# Side-chain swaps in an antibody Fv against a TF-B3 domain-containing protein

The target is a TF-B3 domain-containing protein from Cucurbitaceae.

Target sequence: MAVIQNIIGECSPPFVKQLMKTDVTESQGRLALHKEFVTRNLIPMFNRGENLKNGISVTVYDSEGREYDMIFKFWTSKLYVLTKSWNKFYKSNNLTRPGEFISVWMFRHVVNRKLCFAIMRGDAEQR

Starting Fv, with heavy (HC) and light (LC) chains each numbered sequentially: VH: QVQLVQSGAEVKKPGSSVKVSCKASGGSFSYRLMHWVRQAPGQGLEYLGYIDAVFGHANYNEKFKGRVTITADKSTSTAYMELSSLRSEDTAVYYCARGRVEFDDYGLYYWGQGTMVTVSS VL: DVVMTQSPLSLPVTLGQPASISCRSSQSVKSIDGIDYLYWFQQRPGQSPRRLIYKASNLDSGVPDRFSGSGSGTDFTLKISRVEAEDVGVYYCMQDLKFPYTFGQGTKLEIK

Every structure and binding outcome here is a computed prediction, and none has been measured.

## LC L97D

The first variant puts aspartate in place of LC L97, a CDR-L3 leucine that only grazes target R40. The result is a large predicted loss, and the starting Fv remains the working design.

The variant cannot be placed reliably on the target, so there are no new contacts to read. An acid near an arginine might form a salt bridge, but only with suitable geometry. Here it may instead unsettle the loop or crowd negative charge beside LC D96.

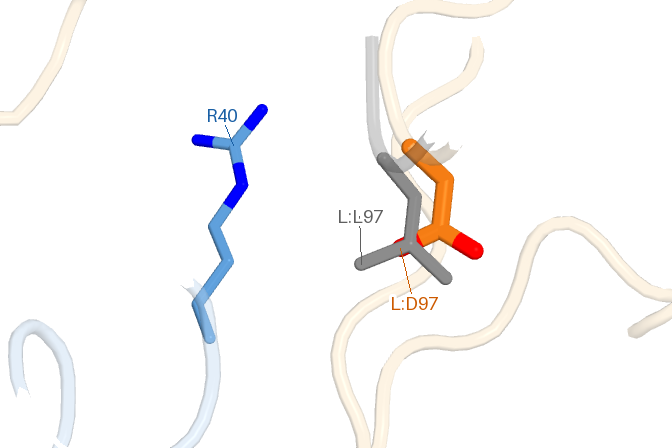
LC L97D, with the old side chain in gray, the new one in orange and target R40 in blue. Here and below, any dashes link polar atoms that lie close in one sampled model; the text follows the consensus of the predictions, so the two can differ.

## HC D104N

HC D104, in CDR-H3, hydrogen-bonds through its backbone to target R40 and rests against target E36, bringing two negative charges close together. With asparagine here, the Fv is predicted to bind better, and the swap enters the working design.

HC N104 lies against target F15 and hydrogen-bonds to the backbone of target V16. Asparagine has nearly the shape of aspartate without the charge, so relief from repulsion is a likely reason for the gain.

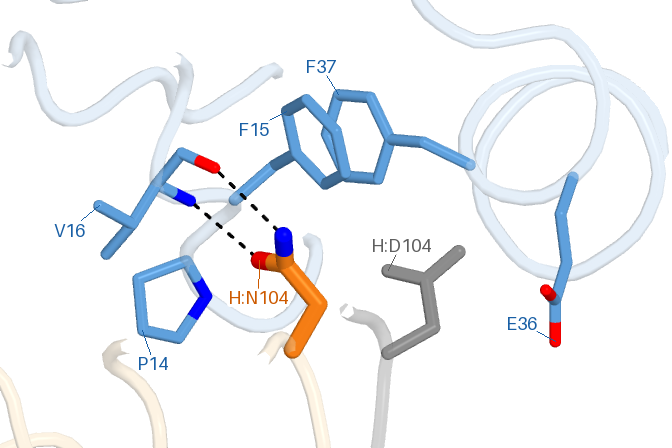
HC D104N among target P14, F15, V16, E36 and F37.

## LC Y37K

In CDR-L1, LC Y37 makes a hydrogen bond to target E36 and leans on target R40. Swapping it for lysine is predicted to be harmful, so tyrosine stays.

Lysine could in principle pair with target E36, but it merely brushes target N41. Its neighbors shift too: LC D33 trades its salt bridge with target K35 for one with R40, and LC I35 loses touch with target E36. A flexible, charged chain seems a poor substitute for a ring that holds a hydroxyl in place.

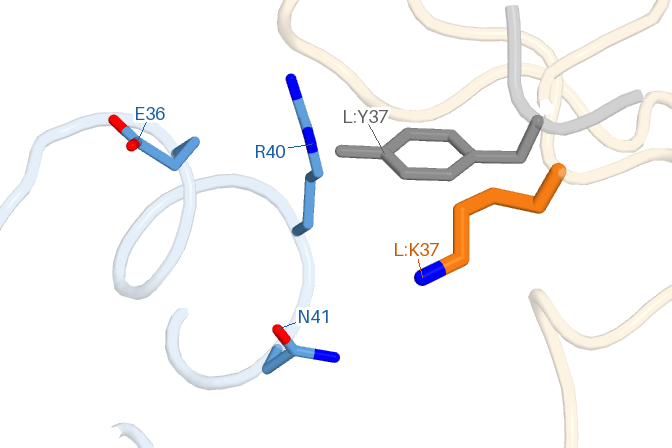
LC Y37K beside target E36, R40 and N41.

## HC V54W and HC Y106L

This variant enlarges HC V54, which contacts target W105 from CDR-H2, to tryptophan. It also puts leucine at HC Y106, a CDR-H3 residue that covers target P13 and P14 and hydrogen-bonds to the P14 backbone. Predicted binding is about the same, and neither swap is kept.

HC W54 reaches target A2, W105 and M120, while HC L106 retains only target P13. A gain at one site could be offsetting a loss at the other, or both swaps could be neutral.

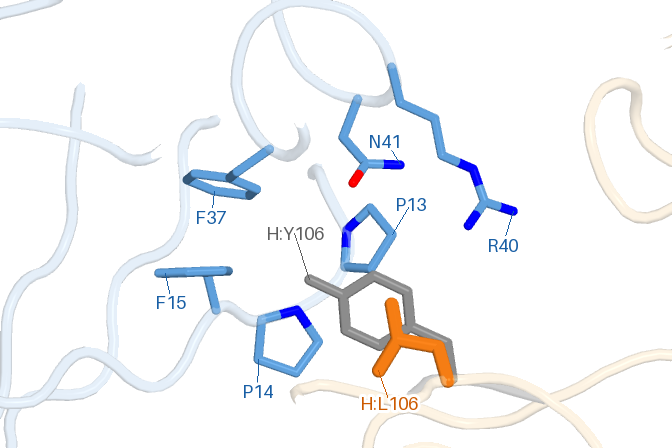
HC Y106L with target P13, P14, F15, F37, R40 and N41.

## HC N104I

Isoleucine now replaces HC N104, removing the amide from a residue that touches target F15 and bonds to the V16 backbone. The swap is predicted to be harmless but brings no advantage, so the working design keeps asparagine.

HC I104 nestles against target F15, E36 and F37, and its backbone hydrogen-bonds to target R40. A polar and a nonpolar residue thus do about equally well where aspartate does worse. This suggests that shedding the negative charge matters more than any particular hydrogen bond.

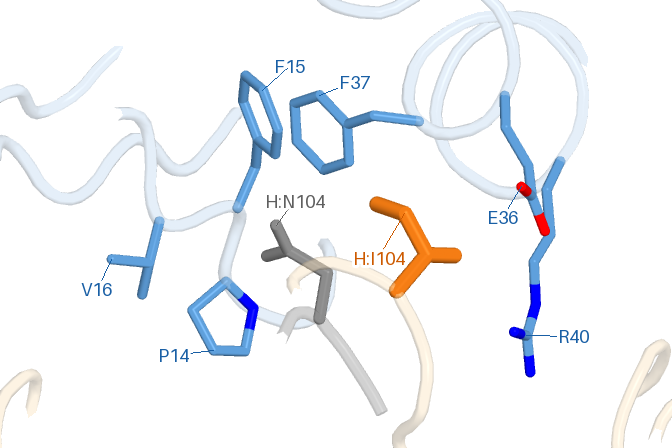
HC N104I surrounded by target P14, F15, V16, E36, F37 and R40.

## HC G56R and LC Y37F

Arginine replaces HC G56, a CDR-H2 glycine just within reach of target Q5. Alongside it, LC Y37F removes the hydroxyl from the tyrosine that bonds to target E36 and rests on R40. The pair is inferior by the score and is dropped.

HC R56 still only skims target Q5. LC F37 touches target E36 and R40 but cannot make the hydrogen bond. That missing bond is a plausible cause, although replacing a loop glycine may carry its own cost.

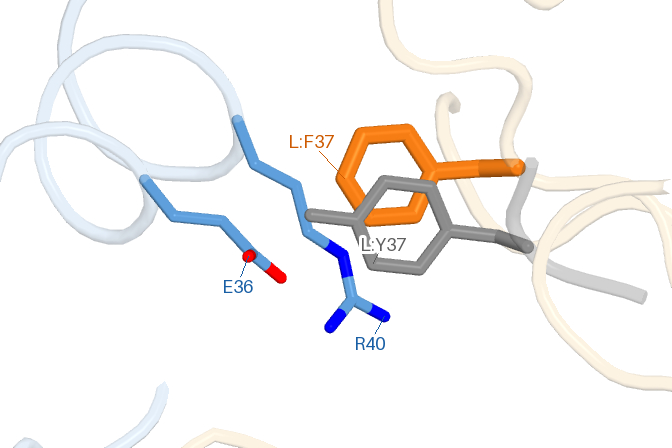
LC Y37F next to target E36 and R40.

## HC F55Y

HC F55, in CDR-H2, sits among target M1, I8, C11, W105 and A118, with a backbone hydrogen bond to target Q5. Tyrosine adds a single hydroxyl to its ring. Predicted binding is far weaker, and phenylalanine is retained.

No dependable bound arrangement emerges, so any explanation rests on the earlier structure. The ring's surroundings are largely nonpolar, and a hydroxyl there would probably clash or give up its water without finding a partner.

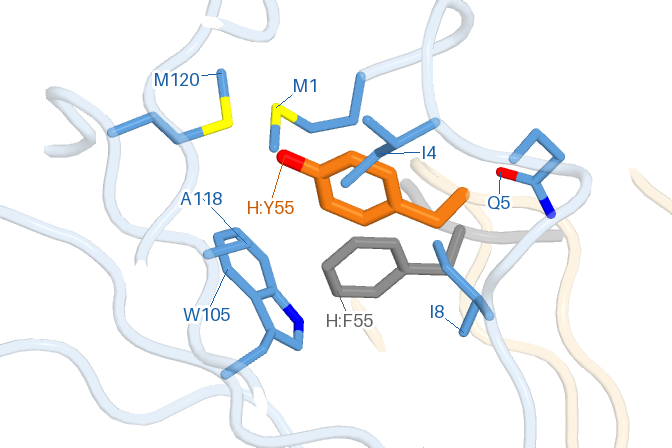
HC F55Y laid onto the earlier design's pose, with target M1, I4, Q5, I8, W105, A118 and M120.

## HC S28G and HC L33W

Both swaps fall in CDR-H1. Glycine replaces HC S28, which hydrogen-bonds to target E125 and touches E125 and Q126, and tryptophan replaces HC L33, which touches only target P14. Together they give a predicted gain, and both join the working design.

HC G28 has little contact left, whereas HC W33 spreads across target S12, P13 and P14. Aromatic faces tend to sit well against proline rings, making tryptophan the more obvious contributor, though this variant alone cannot separate the two swaps.

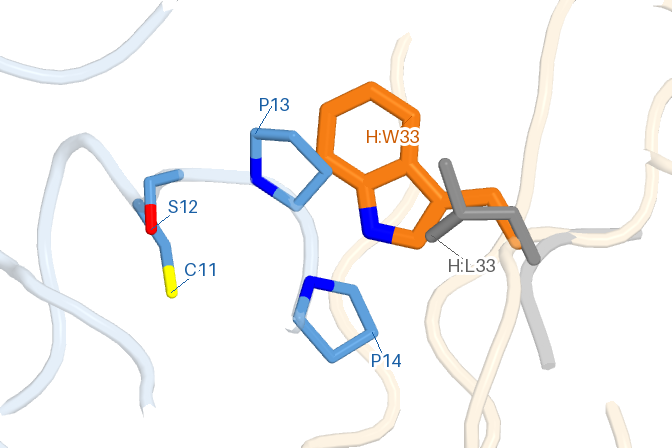
HC L33W along target C11, S12, P13 and P14.

## HC W33H

Histidine brings a smaller, more polar ring to the position where HC W33 spans target S12, P13 and P14. This variant is predicted to bind worse and is set aside.

HC H33 reaches only target P14. Being aromatic is apparently not enough, and the breadth of the tryptophan ring may be what this stretch rewards.

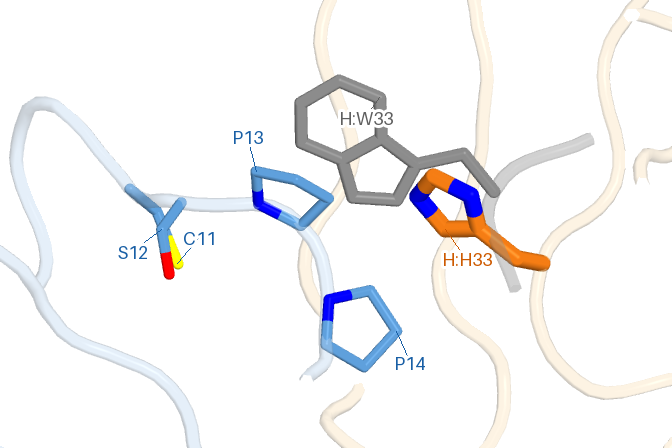
HC W33H facing target C11, S12, P13 and P14.

## HC W33L

Here HC W33, lying over target S12 through P14, reverts to leucine while HC G28 stays. The reversion is a predicted loss, so tryptophan remains.

Like histidine, leucine contacts only target P14. This comparison isolates one half of the earlier double swap and shows that tryptophan contributes to the predicted binding, probably through wider coverage. It does not establish any benefit from HC S28G.

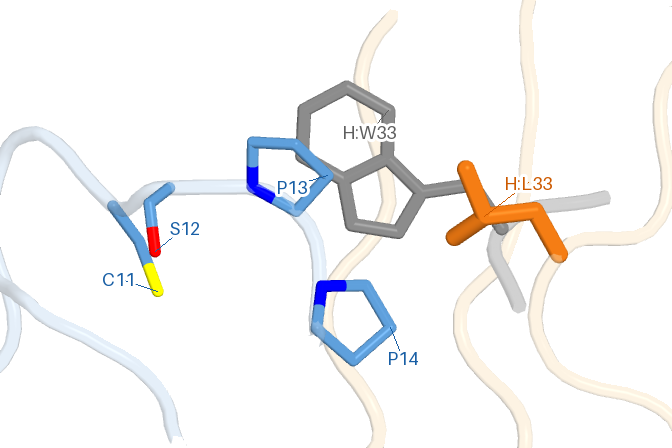
HC W33L against target C11, S12, P13 and P14.

## HC V101Y and LC Y37W

Two side chains grow at once. HC V101, touching target V16 from CDR-H3, becomes tyrosine, and LC Y37, the partner of target E36 and R40, becomes tryptophan. The combination is predicted to be harmful, and neither swap goes forward.

HC Y101 contacts target P14 in place of V16. LC W37 stays on target R40 but lacks the bond to E36, and new contacts elsewhere, including a salt bridge from HC R32 to target E125, do not compensate. Every variant at LC 37 loses that hydrogen bond and fares worse. The pattern points to the tyrosine hydroxyl, although only the lysine swap is tested alone.

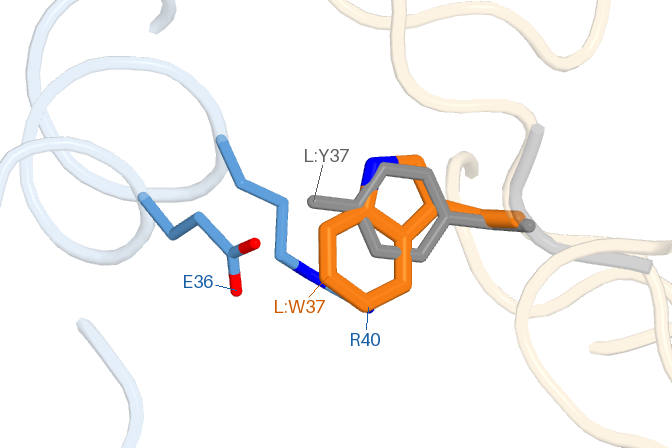
LC Y37W near target E36 and R40.

## HC R32N

HC R32, in CDR-H1, hydrogen-bonds to the backbone of target P14. When it is shortened to asparagine, predicted binding is weaker, and the working design keeps arginine.

HC N32 makes no lasting contact with the target. Asparagine can donate hydrogen bonds too, but it probably lacks the reach needed here. A new bond from HC N104 to target E36 does not make up the difference.

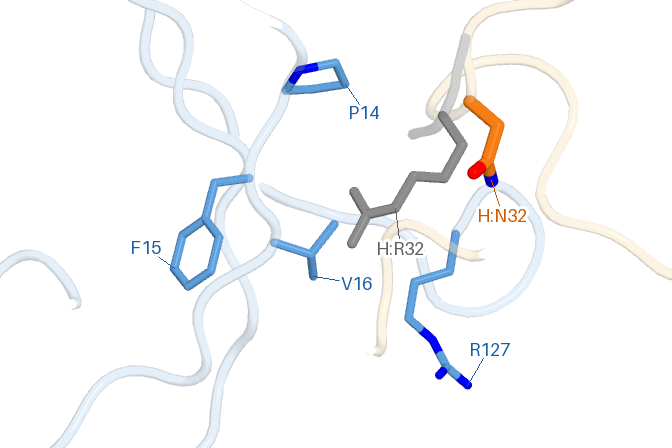
HC R32N with target P14, F15, V16 and R127.

## HC Y106N

In the working design, HC Y106 rests on target P13 and bonds to the P14 backbone. The variant with asparagine here is superior by the score and becomes the new working design.

HC N106 keeps the contact with target P13 and loses the hydrogen bond, so its own contacts do not explain the gain. Nearby, HC N104 gains packing against target V16, and LC L97 gains a backbone hydrogen bond to target R40, while LC D96 loses its salt bridge to that arginine. A small polar residue may let the surrounding loops settle more favorably. Leucine, also smaller than tyrosine, shows no such gain, but it is nonpolar and is tested only with HC V54W.

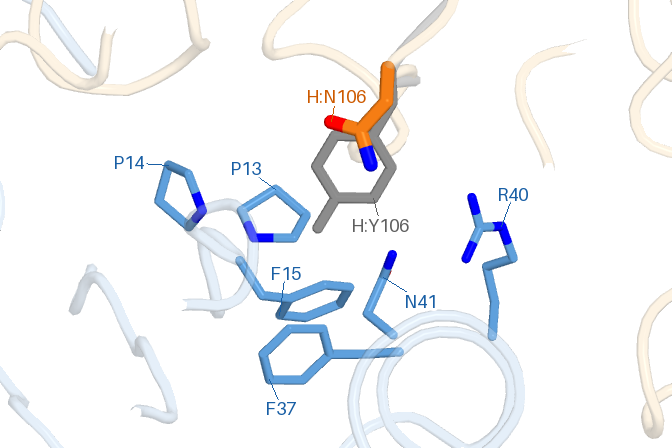
HC Y106N amid target P13, P14, F15, F37, R40 and N41.

## HC Y31L

From CDR-H1, HC Y31 touches target V16, S103, G122 and Q126 and hydrogen-bonds to both the backbone and side chain of target D123. A swap to leucine leaves predicted binding essentially unchanged and is not adopted.

HC L31 touches just target V16 and D123, so the contacts alone would suggest a loss. Perhaps the tyrosine's hydrogen bonds are worth little more than the bonds to water that they replace.

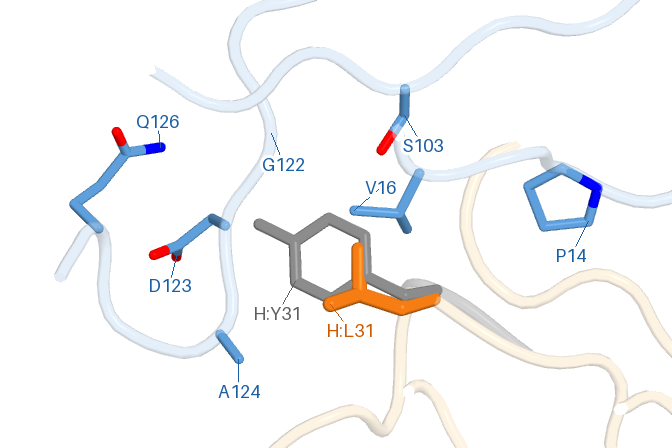
HC Y31L with nearby target residues, including V16, S103, G122, D123 and Q126.

## LC D33H

LC D33, in CDR-L1, touches and hydrogen-bonds to target T39 while sitting near the like charge of target E36. With histidine in its place, the Fv is predicted to bind worse, so aspartate stays.

HC position 104 benefits from losing an acid near target E36, but that lesson does not transfer here. LC H33 lies against target K35 and T39 without the hydrogen bond. Losing that bond, and perhaps some attraction to target K35 and R40, may outweigh any relief from repulsion.

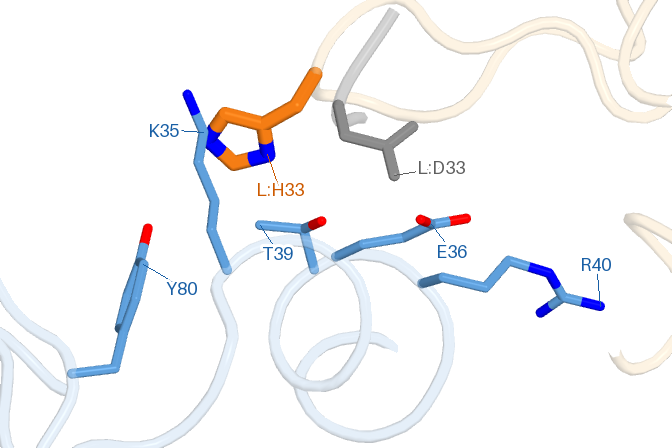
LC D33H beside target K35, E36, T39, R40 and Y80.

## HC S28G, L33W, D104N and Y106N together

The best design overall carries these four HC swaps and an unchanged LC. It is predicted to bind far better than the starting Fv, and its interface is modelled with confidence.

Final sequence: VH: QVQLVQSGAEVKKPGSSVKVSCKASGGGFSYRWMHWVRQAPGQGLEYLGYIDAVFGHANYNEKFKGRVTITADKSTSTAYMELSSLRSEDTAVYYCARGRVEFNDNGLYYWGQGTMVTVSS VL: DVVMTQSPLSLPVTLGQPASISCRSSQSVKSIDGIDYLYWFQQRPGQSPRRLIYKASNLDSGVPDRFSGSGSGTDFTLKISRVEAEDVGVYYCMQDLKFPYTFGQGTKLEIK

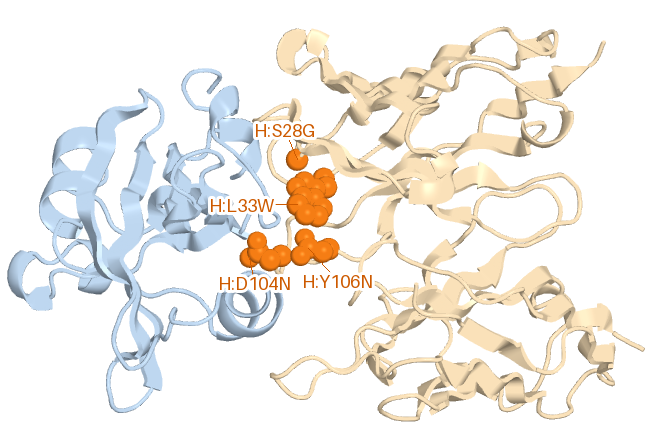
The whole final complex, with the target in pale blue, the binder in pale orange and the side chains that differ from the start as orange spheres.

## What this target wants from a binder

The predictions favor phenylalanine at HC 55, within the nonpolar patch formed by target M1, I4, I8, C11, W105 and A118. Along target S12 to V16, they favor a broad tryptophan ring at HC 33, an arginine at HC 32 that reaches the target backbone, an uncharged residue at HC 104 and a small polar asparagine at HC 106. HC 31 appears more forgiving, accepting leucine as readily as tyrosine.

On the helical side of the site, the predictions favor tyrosine at LC 37, bonded to target E36 and resting on R40, and aspartate at LC 33, bonded to target T39. LC K55 also forms a salt bridge with target E36, though no variant tests it.

The swaps most worth avoiding, by these predictions, are an added hydroxyl at HC 55 and aspartate at LC 97. Smaller side chains at HC 32 or HC 33, a negative charge at HC 104, and loss of the LC hydrogen bonds to target E36 and T39 also go with weaker predicted binding.